# An antibody Fv against a Streptococcus parauberis conserved domain protein

This site mixes aromatic and aliphatic side chains with arginine and lysine, spread across strands, loops and a helix. A binder must cover the nonpolar patches without stranding the neighbouring charges or backbone groups.

The target, a conserved domain protein from Streptococcus parauberis: MKREKIPSQLVESIGWENEIVEIQFLNGYIHRFQDIPKIYFDELMLNITDEKIHDFATNNAGSRVRKERR

The starting Fv: VH: EVQLVESGGGLVQPGGSLRLSCVASGLTISNYAMSWVRQAPGKGLEWVSAITGRGGDTYYSDSVKGRFTISRDSSMNTLYLQMDSLRVEDTAVYFCARGDYESDSEDDYFTENFDYWGQGTLVTVSS VL: QSVVTQPPSVSAAPGQKVTISCSGGSFNVIILHVSWYQQLPGTAPKLLIYDNSNRPSGIPDRFSGSKSGTSATLDITGLQTGDEADYYCGTLLILEDTVVFGGGTKLTVL

Here is the predicted structure of the unmutated complex.
Amino acid sequence: MKREKIPSQLVESIGWENEIVEIQFLNGYIHRFQDIPKIYFDELMLNITDEKIHDFATNNAGSRVRKERR
Amino acid sequence: EVQLVESGGGLVQPGGSLRLSCVASGLTISNYAMSWVRQAPGKGLEWVSAITGRGGDTYYSDSVKGRFTISRDSSMNTLYLQMDSLRVEDTAVYFCARGDYESDSEDDYFTENFDYWGQGTLVTVSS
Amino acid sequence: QSVVTQPPSVSAAPGQKVTISCSGGSFNVIILHVSWYQQLPGTAPKLLIYDNSNRPSGIPDRFSGSKSGTSATLDITGLQTGDEADYYCGTLLILEDTVVFGGGTKLTVL
Repeated sequence: MKREKIPSQLVESIGWENEIVEIQFLNGYIHRFQDIPKIYFDELMLNITDEKIHDFATNNAGSRVRKERR
Repeated sequence: EVQLVESGGGLVQPGGSLRLSCVASGLTISNYAMSWVRQAPGKGLEWVSAITGRGGDTYYSDSVKGRFTISRDSSMNTLYLQMDSLRVEDTAVYFCARGDYESDSEDDYFTENFDYWGQGTLVTVSS
Repeated sequence: QSVVTQPPSVSAAPGQKVTISCSGGSFNVIILHVSWYQQLPGTAPKLLIYDNSNRPSGIPDRFSGSKSGTSATLDITGLQTGDEADYYCGTLLILEDTVVFGGGTKLTVL
């Protein structure tokens, strides 16, 4: 999945593909959030803030995928 | 049958050192993230350190960082915790705990999921 | 204080239900997945729940977990005297690369 880099104190990048959101946290952990329609992803990315990222991550059930090496 | 057996605990004076061992059977230790978790007498659980399975990256709680070193020997199927500059507050039962399976060569992480625990070894730091 | 907070004790009669909470109290605490552990007196902890709601093999379904926002709960139904134990939640603090446990909850079955 291709992810966009964003200015954040929590995350490095966020991406969307096939109703999956992938968040890469600054320490390299990657979490996938399933069943996220494009409209909800677009809302997340609109005027994105660390508060929105925190709320998204805590309110959606995600699964750990991996920690990417830096 | 999976077993984790800790040893190496004992009585030591402040400023002293101990090395804890955790011998694993029924698993290949380098395929798993492994952790040390301690419990002071009458207190709760405190995570101490982890080592990842494939990459062997190490992580430490702030309370032990710079004083403790986690390591493993795959040929001996053994996890170690070298404890230096011991303090009274390090007095605890130390558990070896098995974490996540790391089957993919790209994965190198640990989590809060500890599905097997040893029975622990007591470390007493007393002057 | 623990980064995540549990009540220090709960109690109920045999056959009843208890709920044990595990709460992150601040914006800077990201709780994605919570594990729950049972520690019977004098024994090592035992994994009851992982990834918020999953039971390992051998854990009866009267133990259940859930998460809503920054709070997780462990529900125990059909309480038995053998459930008297300390219960801990655990979570990875993603940005710290550390695991933290709650302070523990002592369950008494009256």

The structures and effects described here come from computation and remain unverified by experiment. Binder residues carry HC (heavy chain) or LC (light chain), numbered sequentially along each; unprefixed residues are the target's. Each mutant is made from, and compared with, the template, meaning the best design so far.

## The CDR3 loops and their neighbours

LC L92->F changes a CDR-L3 leucine resting against Y29. The ranking is essentially unchanged, and the template stays. The ring reaches R64 as well and LC D97 gains a hydrogen bond to Y29, but LC H33 loses contact with S63, perhaps offsetting this.

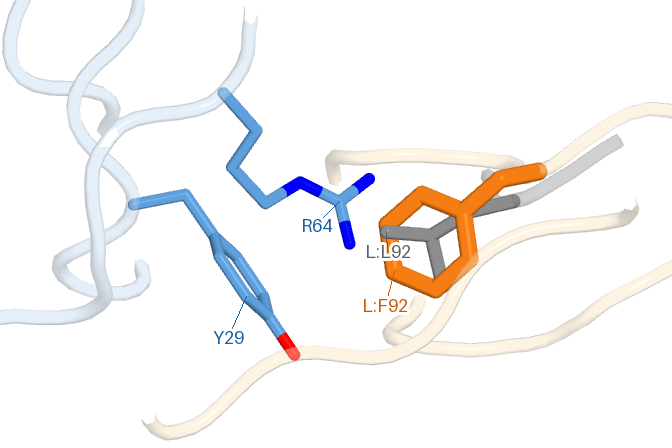
LC L92->F beside Y29 and R64, with the old side chain gray, the new one orange and target residues blue. The close-ups each come from a single predicted structure, whose polar contacts are dashed; only those that persist from model to model count as bonds in the text.

HC E112->Y / LC L32->I replaces a salt bridge to R64 and a leucine touching F25, H31 and A57. The mutant ranks lower, and its placement is uncertain. Losing the arginine's counter-charge is a plausible cause, though the changes cannot be separated.

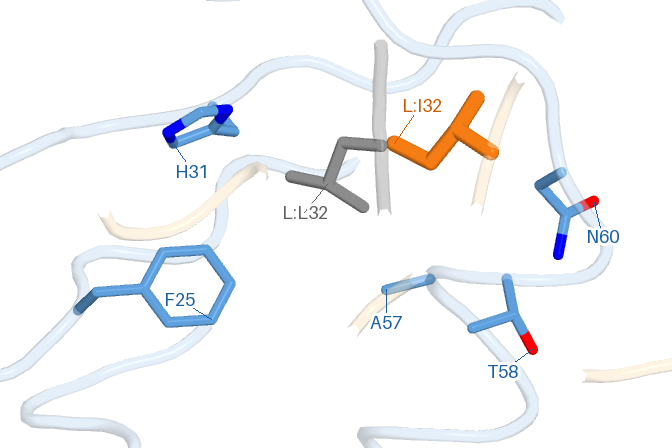
LC L32->I near F25, H31 and A57.

In HC D107->N / HC Y109->L / LC L92->F, the aspartate grazes R66, the tyrosine lies against Y29 and R66, and the leucine meets Y29. This mutant is expected to be a stronger binder and becomes the template. HC L109 and LC F92 both reach R64, HC N107 brushes V65, and HC F110 gains a backbone hydrogen bond to R64. Since LC L92->F alone was neutral, the HC changes probably contribute, perhaps by seating CDR-H3 closer to the strand.

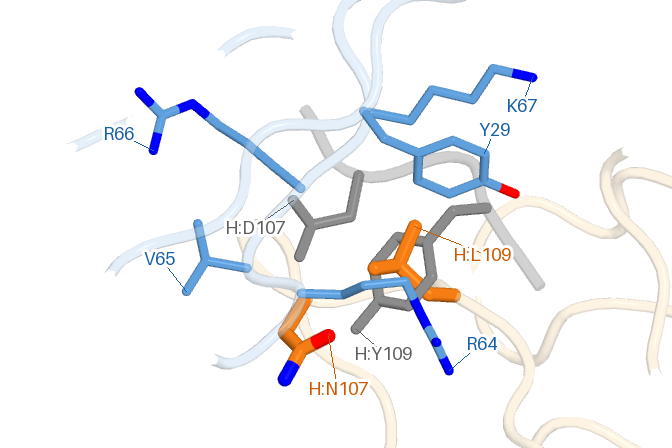
HC Y109->L and HC D107->N with Y29 and the R64 to K67 stretch.

LC H33->N / LC I94->V alters a histidine hydrogen-bonded to the G62 backbone and an isoleucine contacting F25, Y29, H31 and, through its backbone, N27. The pair ranks higher and is carried forward. Both smaller residues keep the same partners, so the contacts leave the gain unexplained.

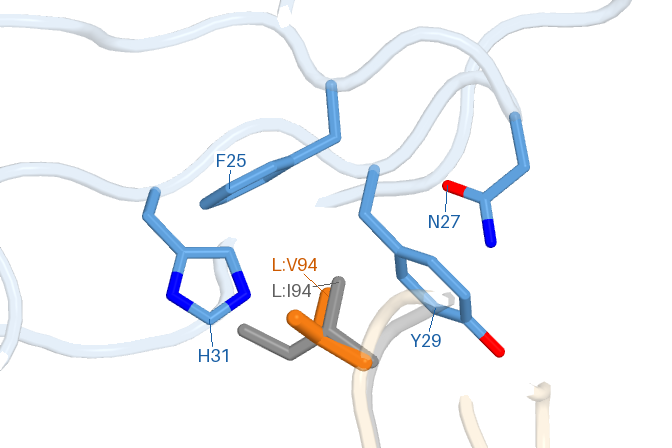
LC I94->V among F25, N27, Y29 and H31.

## CDR-H3 at the basic strand

HC L109 now touches Y29 and the stretch from R64 to K67, while HC Y59 skims Y29 and K67 and HC T111 skims R64. HC Y59->R / HC L109->I / HC T111->I changes all three, and ranks far lower. HC I109 only brushes Y29 and V65, HC R59 grazes Y29, and HC I111 has no stable partner. R64 loses its bonds to HC F110 and HC E112. Branching nearer the backbone at HC 109 may unseat the loop, but the other changes could too.

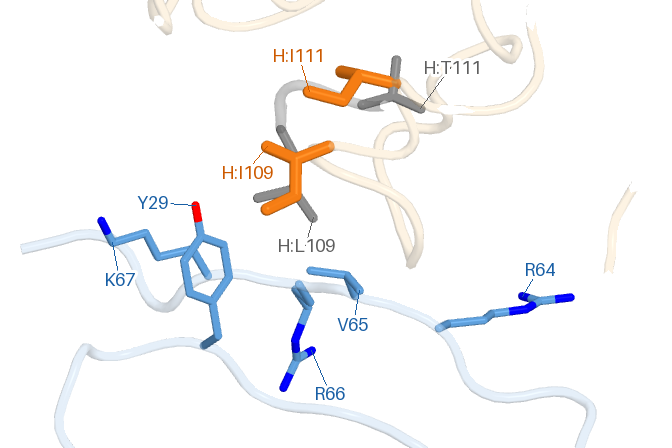
HC L109->I and HC T111->I near Y29, R64 and R66.

HC L109->F / LC F92->W enlarges two residues that share Y29 and R64. A much weaker binder is expected, and no reliable binding geometry emerges. Larger rings may compete for the same space.

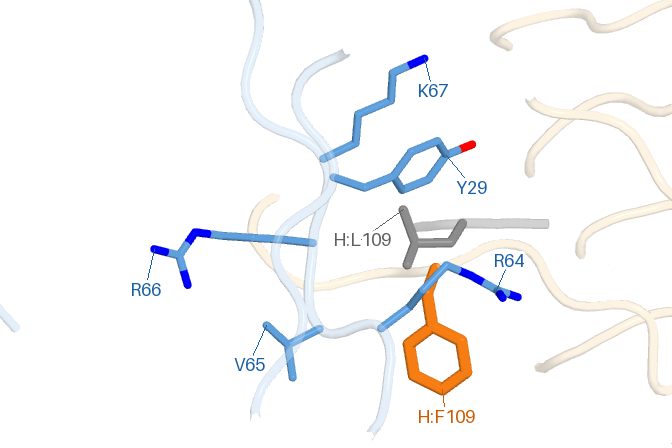
HC L109->F, overlaid on the earlier design's pose, with Y29 and R64 to K67.

HC L109->Y returns the starting tyrosine in place of the leucine spanning Y29 and R64 to K67. It ranks far lower. The tyrosine finds no lasting contact, and salt bridges from HC D57 and HC D108 to R69 do not compensate. This single change shows that leucine matters in this template, probably because its compact shape fits against the strand.

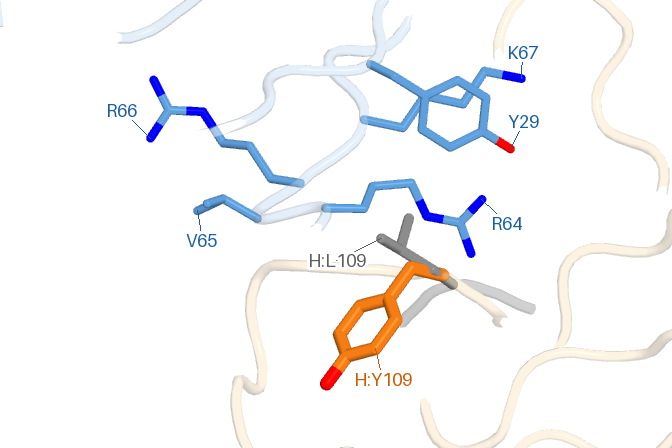
HC L109->Y beside Y29 and R64 to K67.

## CDR-L1, CDR-L3 and the nonpolar patch

LC I30->Y puts a ring where isoleucine touches F25. The mutant is expected to be a weaker binder. Tyrosine merely grazes H54, and framework residue LC T70 leaves T58, suggesting that the ring fits poorly between F25 and the helix.

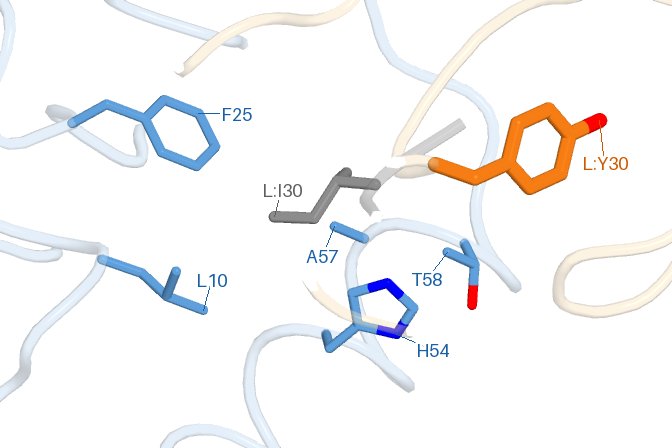
LC I30->Y near L10, F25, H54 and T58.

LC I30->M / LC L32->I / LC F92->W changes the residues touching, respectively, F25, H31 with A57, and Y29 with R64. It ranks lower. Yet LC M30 adds H54 and A57, LC I32 adds F33 and G62, and LC W92 adds H31. The contacts do not explain the decline; touching more of the target need not mean fitting it better.

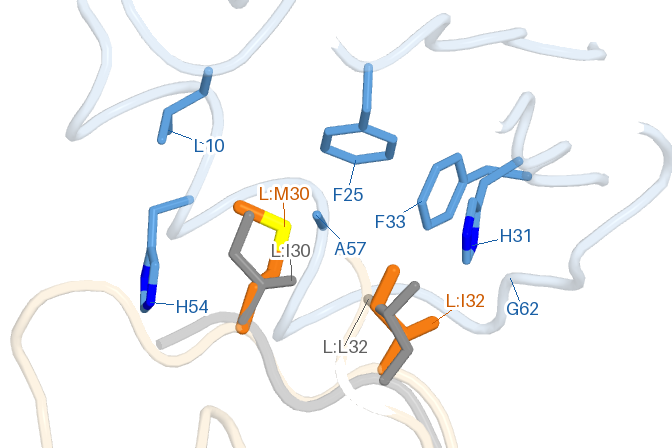
LC I30->M and LC L32->I around F25, H31, F33, H54 and A57.

HC G55->R / LC F92->L / LC V94->I involves a glycine with no regular partner, the ring against Y29 and R64, and the valine at F25, N27, Y29 and H31. This combination also ranks lower. HC R55 stays unengaged, LC L92 keeps only Y29 and LC I94 only F25. Hydrogen bonds from HC F110 to R64 and LC N33 to G62 disappear, hinting at a general loosening that no one change can be blamed for.

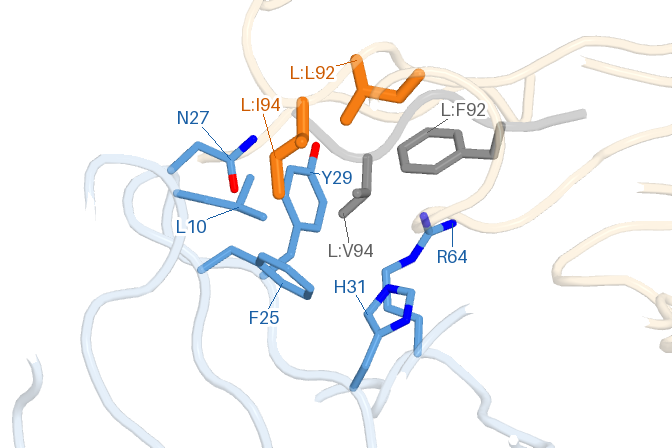
LC V94->I and LC F92->L with F25, Y29, H31 and R64.

## Polar groups around the site

HC F110->Y / LC F92->E changes a residue whose backbone bonds to R64 and the ring that covers Y29 and R64. The expected result is a far weaker binder, with no dependable pose. Glutamate might pair with arginine, but here it may bury a charge where a nonpolar surface is needed.

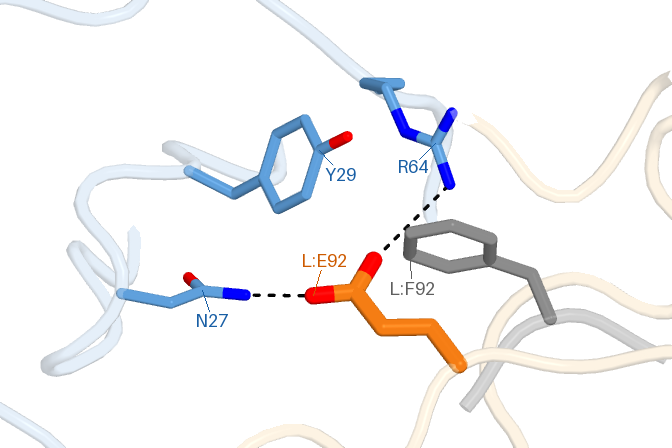
LC F92->E near N27, Y29 and R64.

With HC T111->N / LC I30->G, the residues replaced are a threonine brushing R64 and the isoleucine against F25. The mutant ranks lower. HC N111 still brushes R64, but LC G30 makes no steady contact. The LC V29 backbone bond to H54 and the HC E112 salt bridge both go. Glycine may leave a gap and make CDR-L1 too flexible.

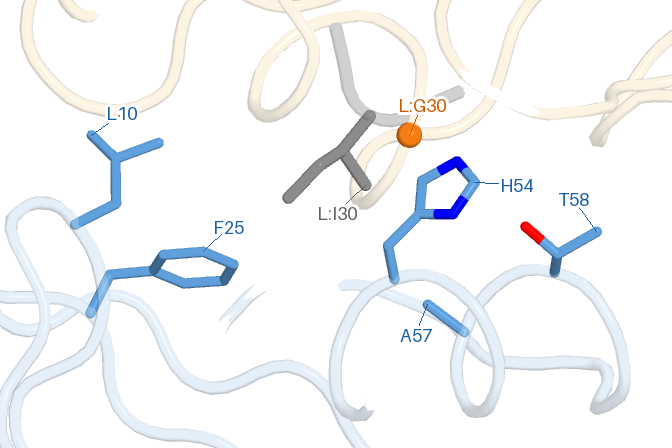
LC I30->G near L10, F25 and H54.

HC L109->R / LC I30->D charges the leucine along the basic strand and the isoleucine at F25. It falls far down the ranking and cannot be placed with confidence. Repulsion from R64, R66 and K67, or the cost of stripping water from the aspartate, could be responsible.

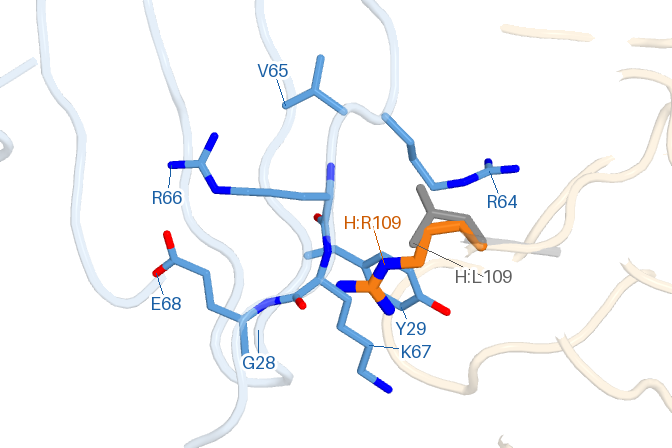
HC L109->R, overlaid on the earlier design's pose, with Y29 and R64 to E68.

HC N107->E / LC N33->S / LC L95->D replaces a light touch on V65, the hydrogen bond to G62 and a contact with F25. A weaker binder is expected. The pose shifts: HC E107 meets K67 and HC D100 pairs with R66, while LC S33 only skims H31 and LC D95 skims L10. LC I30 leaves F25 too, so the new charged contacts apparently fail to repay the lost nonpolar cover.

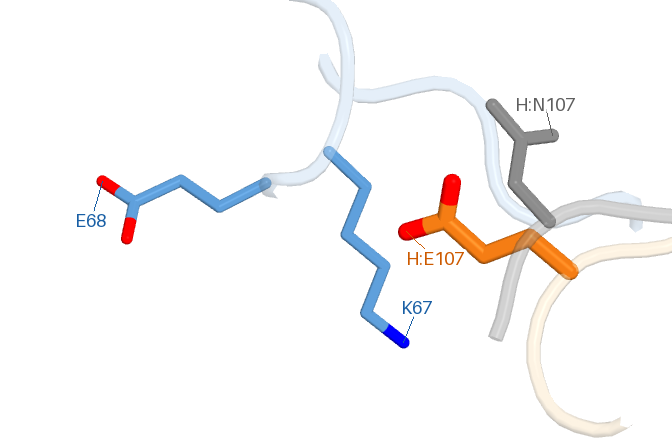
HC N107->E near K67 and E68, with the old binder overlaid on the new pose.

## Around Y29 and R64

LC V94->I adds a carbon to the valine contacting F25, Y29, H31 and the N27 loop. It is expected to be a much stronger binder and becomes the template. Isoleucine reaches R64 in place of H31, LC I30 meets L10, and the LC G69 backbone bonds to N59. The longer side chain probably fills the space better, given these neighbours. The earlier gain from LC H33->N / LC I94->V therefore points to the asparagine, and the loss with HC G55->R / LC F92->L / LC V94->I to isoleucine's companions.

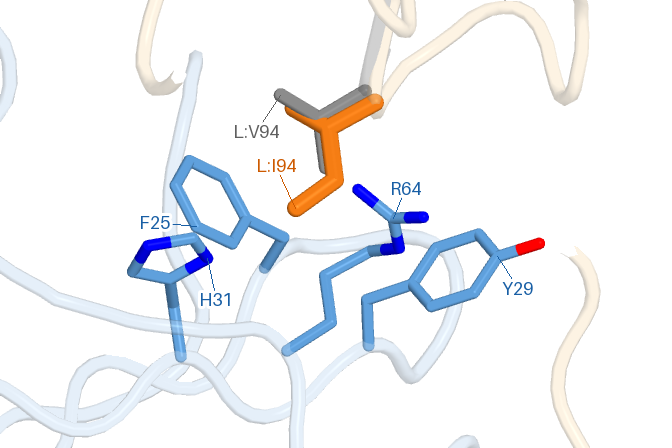
LC V94->I among F25, Y29, H31 and R64.

HC Y59->L / HC L109->N / HC F110->D changes the tyrosine skimming Y29 and K67, the leucine along the strand and the phenylalanine backbone-bonded to R64. The mutant ranks far lower. HC D110 forms a salt bridge with R64, but HC N109 only grazes R66, HC L59 is unengaged and LC F92 leaves R64. Again, added ion pairing seems a poor substitute for nonpolar fit.

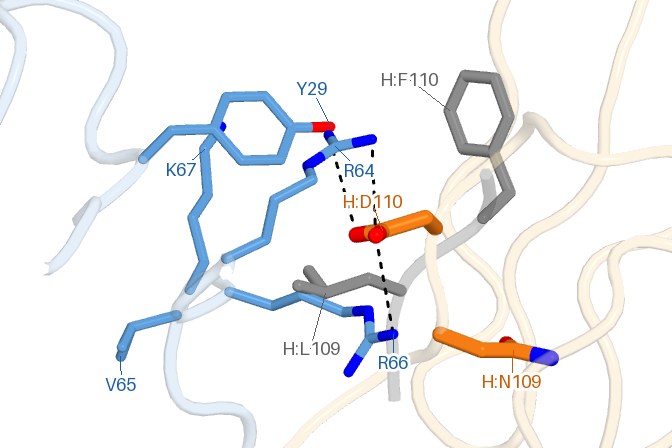
HC L109->N and HC F110->D with Y29 and R64 to K67.

## What the target asks of a binder

The best design carries HC D107->N / HC Y109->L / LC H33->N / LC L92->F. It ranks far above the start, with a confidently predicted interface.

Its sequence: VH: EVQLVESGGGLVQPGGSLRLSCVASGLTISNYAMSWVRQAPGKGLEWVSAITGRGGDTYYSDSVKGRFTISRDSSMNTLYLQMDSLRVEDTAVYFCARGDYESDSENDLFTENFDYWGQGTLVTVSS VL: QSVVTQPPSVSAAPGQKVTISCSGGSFNVIILNVSWYQQLPGTAPKLLIYDNSNRPSGIPDRFSGSKSGTSATLDITGLQTGDEADYYCGTFLILEDTVVFGGGTKLTVL

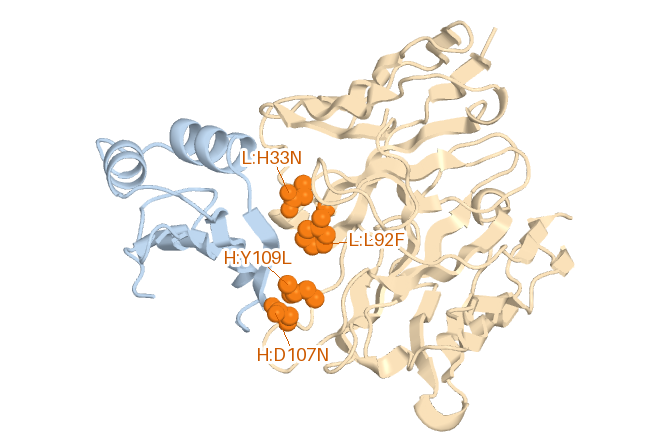
The whole final complex, with the target pale blue, the binder pale orange and side chains that differ from the start as orange spheres.

The predictions favor close nonpolar cover of F25, Y29 and R64. The clearest preferences are leucine at HC 109, isoleucine at LC 94 and isoleucine at LC 30. Phenylalanine at LC 92 suits this arrangement, though it is neutral alone, while LC L32 and LC L95 cover H31, A57 and F25.

Around that core, the favored design keeps HC E112 paired with R64, LC D97 paired with K67, and asparagine at LC 33 bonded to the G62 backbone. Hydrogen bonds involving backbone groups also hold N27, R64 and the helix at H54, T58 and N59.

The predictions argue against tyrosine at HC 109 or LC 30 and, less certainly because these changes came in groups, against tryptophan at LC 92 or charges in the nonpolar core. Although the strand is basic, none of the mutants that add an acidic residue ranks higher.